# Recognition of a bacterial MPN domain by a minibinder

The surface covered on this bacterial MPN domain-containing protein consisted of two helical stretches and their adjoining loops, with nonpolar side chains lying among charged and polar ones. A 77-residue minibinder met it with several strands and a helix. All structures and changes in binding described here were predicted, not measured.

Target: MKKENFTMKELPDSEKPYEKCGRDGAKSLSNAELLAVILKSGTKDKTSLALALEVLSAHPSYQGLMGLFHLTRNQLLQIHGIGPVKAVQILCAVELSKRLARESKCNATNFSRPEQLAAYFMDEMRNLETEHLYLAALDASGRLLYDKAVFKGTINYSVVNPREILRIALQCDAAQIVILHNHPSGNPIPSGEDIKMTKRLYEASDLIGIPLVDHIIIGDNRYISLKERGLI

Starting binder: MEKDDEVLYILIFKEKDTITYIVVVKNKDGKYDKYRISKSGERKFYITKEKVEKLLKLWKENFKDDPNFEFIDGLNN

Here is the predicted structure of the unmutated complex.
């Protein structure tokens, strides 16, 4: 039976986690100690810390926090000492963490400058084998509300319909939008079709009141901003 | 939006819990304004008379057949 060891960050301190957190803050706690505080108590046979360590090692394929994110209710219930109440506690803590991560991604970085958006998308988009068009929907502060591909395949004037882009922007309550697309060649120089498509979307977005503030073309660790080039 | 504004038309987008109004008005100075009103607040844009007509055309060409998109004529005659 193959079993991977915990990282040093997962190993418990000799001190009770609740008291350590009170003195030194939550940053001082290992992953197991954090989970032990959330579980509140152990069982007759186990401390809350021992129980937390078992939860973090329970997933057959993943260890630590990654395992925790993938555990199902049934898998949690297989752990001696985890009943329906503790399983719900763990599942809710994971869901809250997922929601916090989503909100932090939307609020963590201001994307007012093209290099910030290019950096955000570069590693994902530079490696794509075909052209993809991404929509970045932003609030008034430049925080990212939407960051997904909206068209895949050859990107040109007739394929990219402003209707779909503007529908998403309205759904997100965006204050402004940016589009990005990759050139699989690695060369970010805009084509005539890129410029035509951008102008069409620019006019439609202006009319609707959700201005298109840039179009960024992603190459191989390089980008071109149409706004910086004066093309919009 | 001002008390003396004459509403020319209202464009409405709604889906699930999201609703956005685009209100086009003629103001007291005889110029045109466009308001986008949503959960995030009210934003005002200047709009030319030509673009008032283009906006309505854009809406009809792209959205009039979509039940999530509505149009209300503001003029009562």
């Amino acid at each position: 039976m193959k079993k991977e060891n915990f990282t040093m960050k997962e190993l418990p301190d000799s001190e009770k986690p609740y008291e350590k957190c009170g003195r030194d803050g939550a940053k001082s706690l290992s992953n197991a100690e954090l989970l032990a505080v959330i579980l509140k108590s152990g069982t007759k046979d186990k401390t809350s810390l021992a129980l937390a360590l078992e939860v973090l090692s329970a997933h057959p394929s993943y260890q630590g926090l990654m395992g925790l994110f993938h555990l199902t209710r049934n898998q949690l219930l297989q752990i001696h000492g985890i009943g329906p109440v503790k399983a719900v506690q763990i599942l809710c803590a994971v869901e809250l963490s997922k929601r916090l991560a989503r909100e932090s991604k939307c609020n963590a970085t201001n994307f007012s400058r093209p290099e910030q958006l290019a950096a955000y998308f570069m590693d994902e988009m530079r490696n794509l084998e075909t052209e993809h068009l991404y929509l970045a929907a932003l609030d008034a502060s430049g925080r990212l509300l939407y960051d997904k591909a909206v068209f895949k395949g050859t990107i040109n004037y007739s394929v990219v319909n402003p209707r779909e882009i503007l529908r998403i922007a309205l759904q997100c309550d965006a204050a402004q939008i940016v589009i990005l697309h990759n050139h699989p060649s690695g060369n970010p120089i805009p084509s005539g079709e890129d410029i035509k498509m951008t102008k069409r979307l620019y006019e439609a977005s202006d009319l609707i009141g959700i201005p298109l503030v840039d179009h960024i073309i992603i190459g191989d660790n390089r980008y071109i901003s149409l706004k910086e080039r004066g093309l919009i | 939006m001002e008390k003396d504004d004459e509403v020319l038309y209202i464009l409405i987008f709604k889906e699930k819990d999201t609703i956005t109004y685009i209100v086009v008005v003629k103001n007291k100075d005889g110029k045109y304004d466009k308001y986008r009103i949503s959960k995030s607040g009210e934003r005002k844009f200047y709009i030319t008379k030509e673009k008032v007509e283009k906006l309505l055309k854009l809406w009809k060409e792209n959205f009039k057949d979509d039940p999530n998109f509505e149009f209300i004529d503001g003029l009562n005659n």

One target stretch presented R163, R167, L170 and Q171, followed by D173 in a loop. The other presented E203, A204, D206, L207 and I208, followed by G209 and I210. Throughout, residues numbered above 160 belong to the target and the rest to the binder.

## Trial 1

R36L with F45V was disfavored by the calculation relative to the starting design. On strand 3, R36 had formed a salt bridge with D173 and hydrogen bonds to the A174 and G209 backbone. Leucine, lacking polar side-chain groups, only rested against G209. On strand 4, the smaller V45 lost phenylalanine's contact with G209.

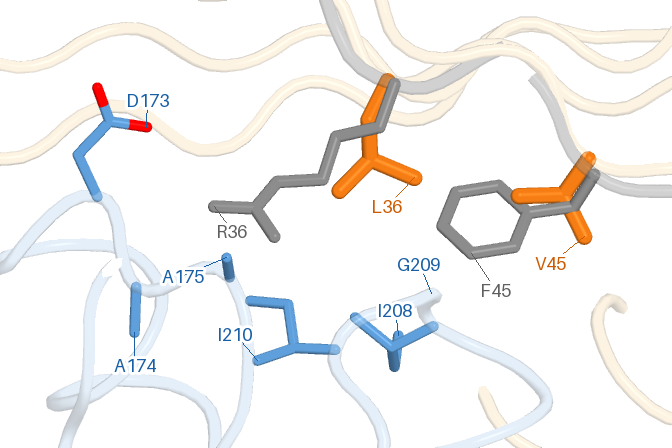
R36L and F45V near target D173, A174 and G209, with old side chains gray, new ones orange and target residues blue. Here and below, any dashes link polar atoms that lie close in one sampled model; the text goes by what most predictions agree on, which may be fewer bonds.

## Trial 2

The calculation strongly disfavored F13R with K51V, and no reliable binding arrangement emerged. F13, on strand 1, had lain against R167, L170 and Q171, where arginine would risk charge repulsion. In the helix, valine could not replace K51's salt bridge to D206.

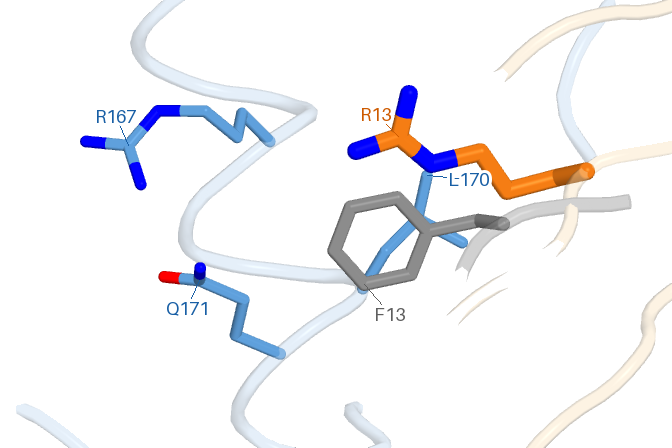
F13R with target R167, L170 and Q171.

## Trial 3

L55K and F63L, both helical, were heavily disfavored together. L55 had covered L207 and I208, whereas lysine made no lasting contact, probably because its charge suited that nonpolar patch poorly. L63 only grazed R163, against which phenylalanine had packed.

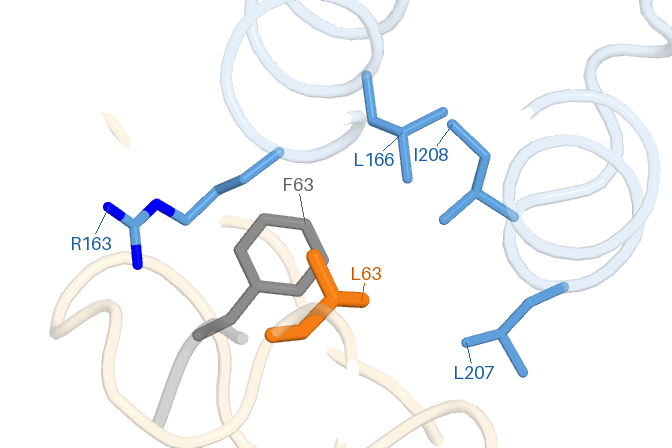
F63L with target R163, L166, L207 and I208.

## Trial 4

E15N, R43K, Y46N and N62Q were favored by the calculation and became the current lead. Q62 kept a backbone hydrogen bond to R163 and added packing against it. However, position 15 lost its salt bridge to R167, position 43 its hydrogen bond to A175, and the unchanged R36 its bonds to D173 and A174. Position 46 made no steady contact either way. These contacts did not readily explain the gain.

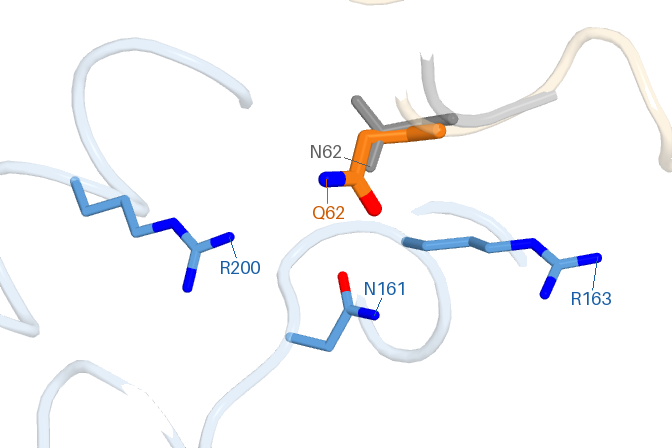
N62Q with target N161, R163 and R200.

## Trial 5

R36K with W59Y was favored, and both entered the current lead. Lysine exchanged arginine's hydrogen bond to the G209 backbone for packing there, while staying against I210. Helical position 59 had no persistent target contact with either ring, so any contribution from it was presumably indirect.

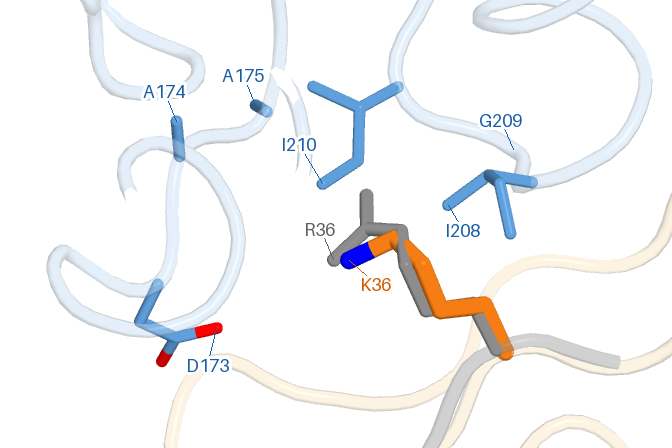
R36K with target A174, G209 and I210.

## Trial 6

The combination of I22R, K51E and F69Y was sharply disfavored, yielding no trustworthy complex. I22, on strand 2, had packed against I208, and F69, on strand 5, against L170. The mutations brought polar groups to both hydrophobic contacts and reversed the charge facing D206. Any of these could have contributed.

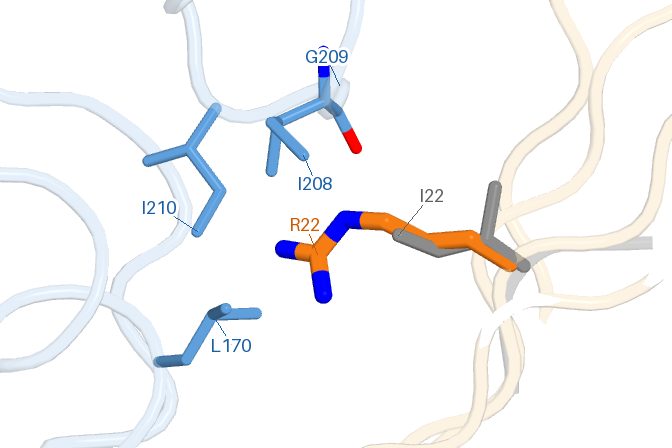
I22R, laid onto the earlier design's pose, with target L170 and I208.

## Trial 7

I22Q, F45A, L55E and L58V were disfavored by a wide margin, and the binder could not be placed with confidence. The original side chains had together covered A204, L207, I208 and G209. Making two polar and shrinking the others probably removed too much hydrophobic contact.

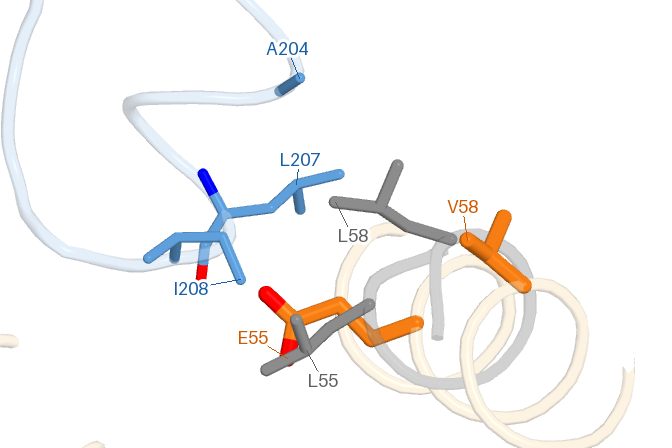
L58V and L55E, laid onto the earlier design's pose, with target A204, L207 and I208.

## Trial 8

I22M, K34E and S38T were strongly disfavored, leaving the binding geometry uncertain. On strand 3, K34 had hydrogen-bonded to the backbone of D206 and L207. Lysine suits the carbonyls exposed at a helix end, while glutamate cannot donate to them. The subtler mutations altered the side-chain shapes facing I208 and D173, and their effects could not be separated.

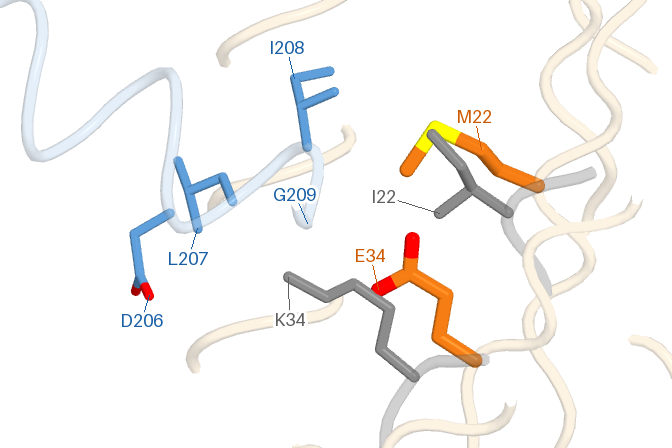
K34E and I22M with target D206, L207 and I208.

## Trial 9

The calculation favored T18V, Q62N and N68A, which were carried into the current lead. On strand 2, valine packed against Q171, which threonine had only brushed. The unchanged N15 now also packed on Q171 and hydrogen-bonded to it through both backbone and side chain, plausibly aiding the gain. The restored N62 kept packing on R163 but lost the hydrogen bond, and loop residue A68 lightly touched R167.

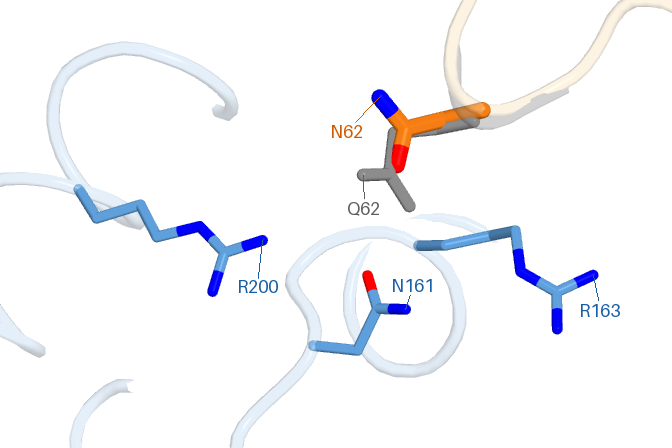
Q62N with target N161, R163 and R200.

## Trial 10

N15A, K51R and L58D were heavily disfavored. The binder shifted, and A15 lay against R163 and R167 without the hydrogen bonds to Q171. R51 retained the D206 salt bridge but left L207. D58 replaced packing on A204, L207 and I208 with a negative charge near D206, a likely source of repulsion.

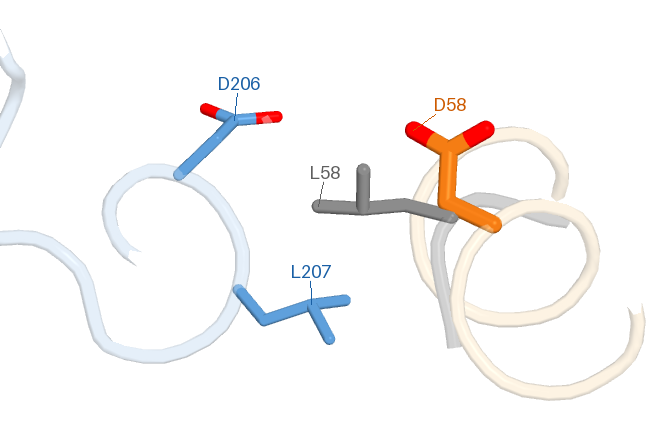
L58D with target D206 and L207, the old binder laid onto the new pose.

## Trial 11

N15R, T20M and A68D were strongly disfavored by the calculation. R15 lost the hydrogen bonds to Q171 and brought positive charge close to R167. M20 packed on L170 as threonine had. D68 gained a salt bridge to R167, apparently too little to compensate.

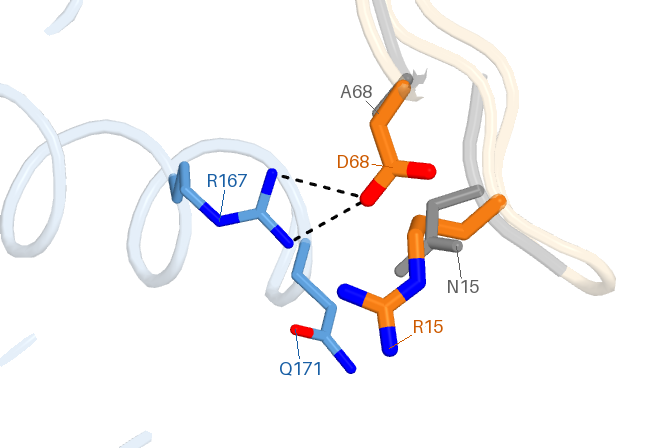
N15R and A68D with target R167 and Q171.

## Trial 12

V18T, K39S, L55F and A68S were disfavored as a set. Loop residue S39 gained a hydrogen bond to D173, F55 remained on L207, and S68 still skimmed R167. But the binder moved, T18 scarcely reached Q171, and N15 lost its contacts there, again suggesting that this glutamine mattered.

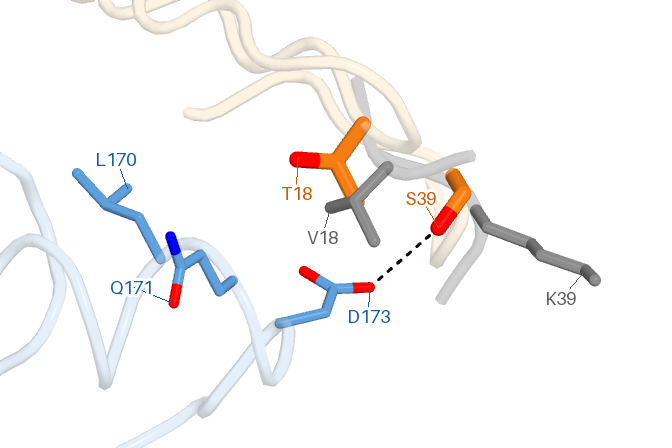
K39S and V18T with target L170, Q171 and D173.

## Trial 13

The calculation sharply disfavored F13L with S40G and gave no dependable complex. Leucine offered less surface than the ring that had covered L170 and Q171. Glycine removed the hydroxyl with which S40 had bonded to D173, and may have loosened that binder loop.

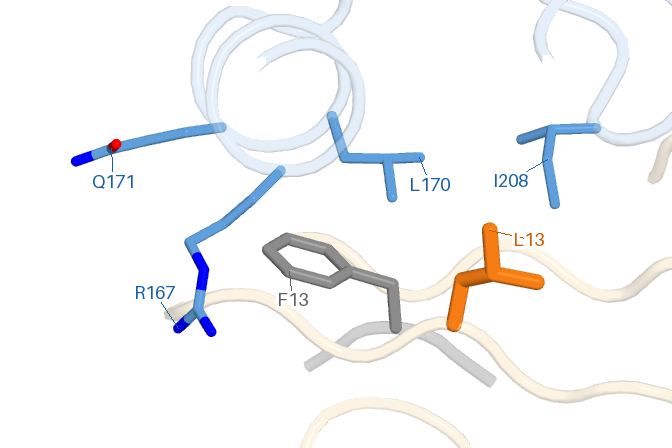
F13L with target R167, L170, Q171 and I208.

## Trial 14

N15E, K36R, Y59W and A68N, all returns to starting residues, were disfavored. E15 regained the R167 salt bridge but lost the hydrogen bonds to Q171. R36 bonded to the G209 backbone, whereas K36 in the current lead bonded to that of A174. Positions 59 and 68 remained peripheral. The neutral amide may thus have suited position 15 better than an ion pair.

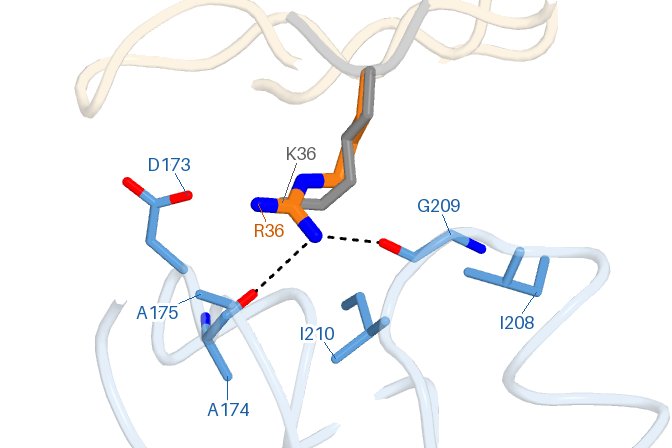
K36R with target A174, G209 and I210.

## Trial 15

K36E, S40V and L58M were disfavored by a large margin, with no credible arrangement found. Glutamate and valine removed hydrogen-bond donors facing A174 and D173, and glutamate might also repel D173. Methionine kept position 58 nonpolar but changed the shape presented to A204, L207 and I208.

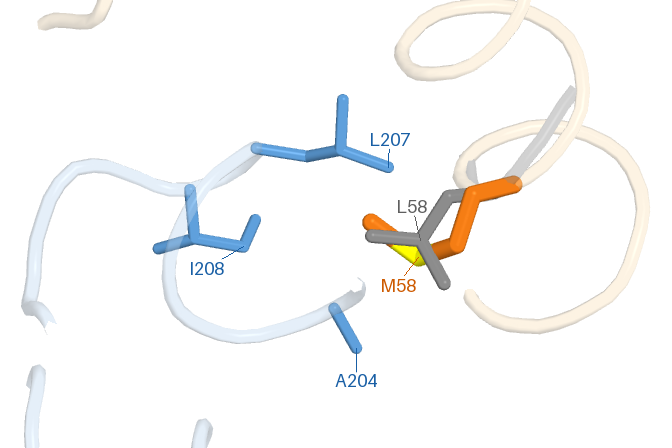
L58M, laid onto the earlier design's pose, with target A204, L207 and I208.

## What the predictions favor

The best design came from trial 9 and was strongly favored over the start, with a confidently modelled interface. It carried E15N, T18V, R36K, R43K, Y46N, W59Y and N68A.

Final binder: MEKDDEVLYILIFKNKDVITYIVVVKNKDGKYDKYKISKSGEKKFNITKEKVEKLLKLYKENFKDDPAFEFIDGLNN

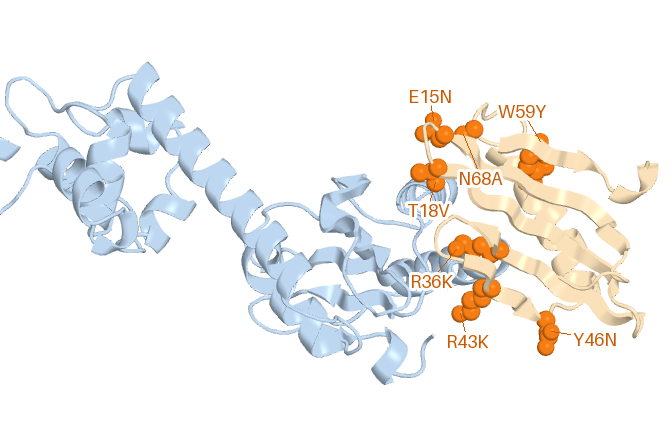
The final complex, with the target pale blue, the binder pale orange and side chains differing from the start as orange spheres.

Because mutations were always combined, individual preferences remain inferences. The predictions favored hydrophobic cover on two target patches: F13 and F69 on L170, and I22, L55 and L58 around L207 and I208. At Q171, they favored a hydrogen-bonding amide at position 15 beside a small nonpolar residue at 18.

Around these patches, the preferred binder placed lysines 34 and 36 against target backbone, lysines 51 and 54 opposite D206 and E203, and serines 38 and 40 at D173. F45 covered G209, N62 and F63 lay against R163, and D66 paired with R167.

The predictions argue against charged or smaller residues at the hydrophobic contacts, acids in place of the interface lysines, and arginine facing R167. An added salt bridge did not ensure better predicted binding when the contacts at Q171 were lost.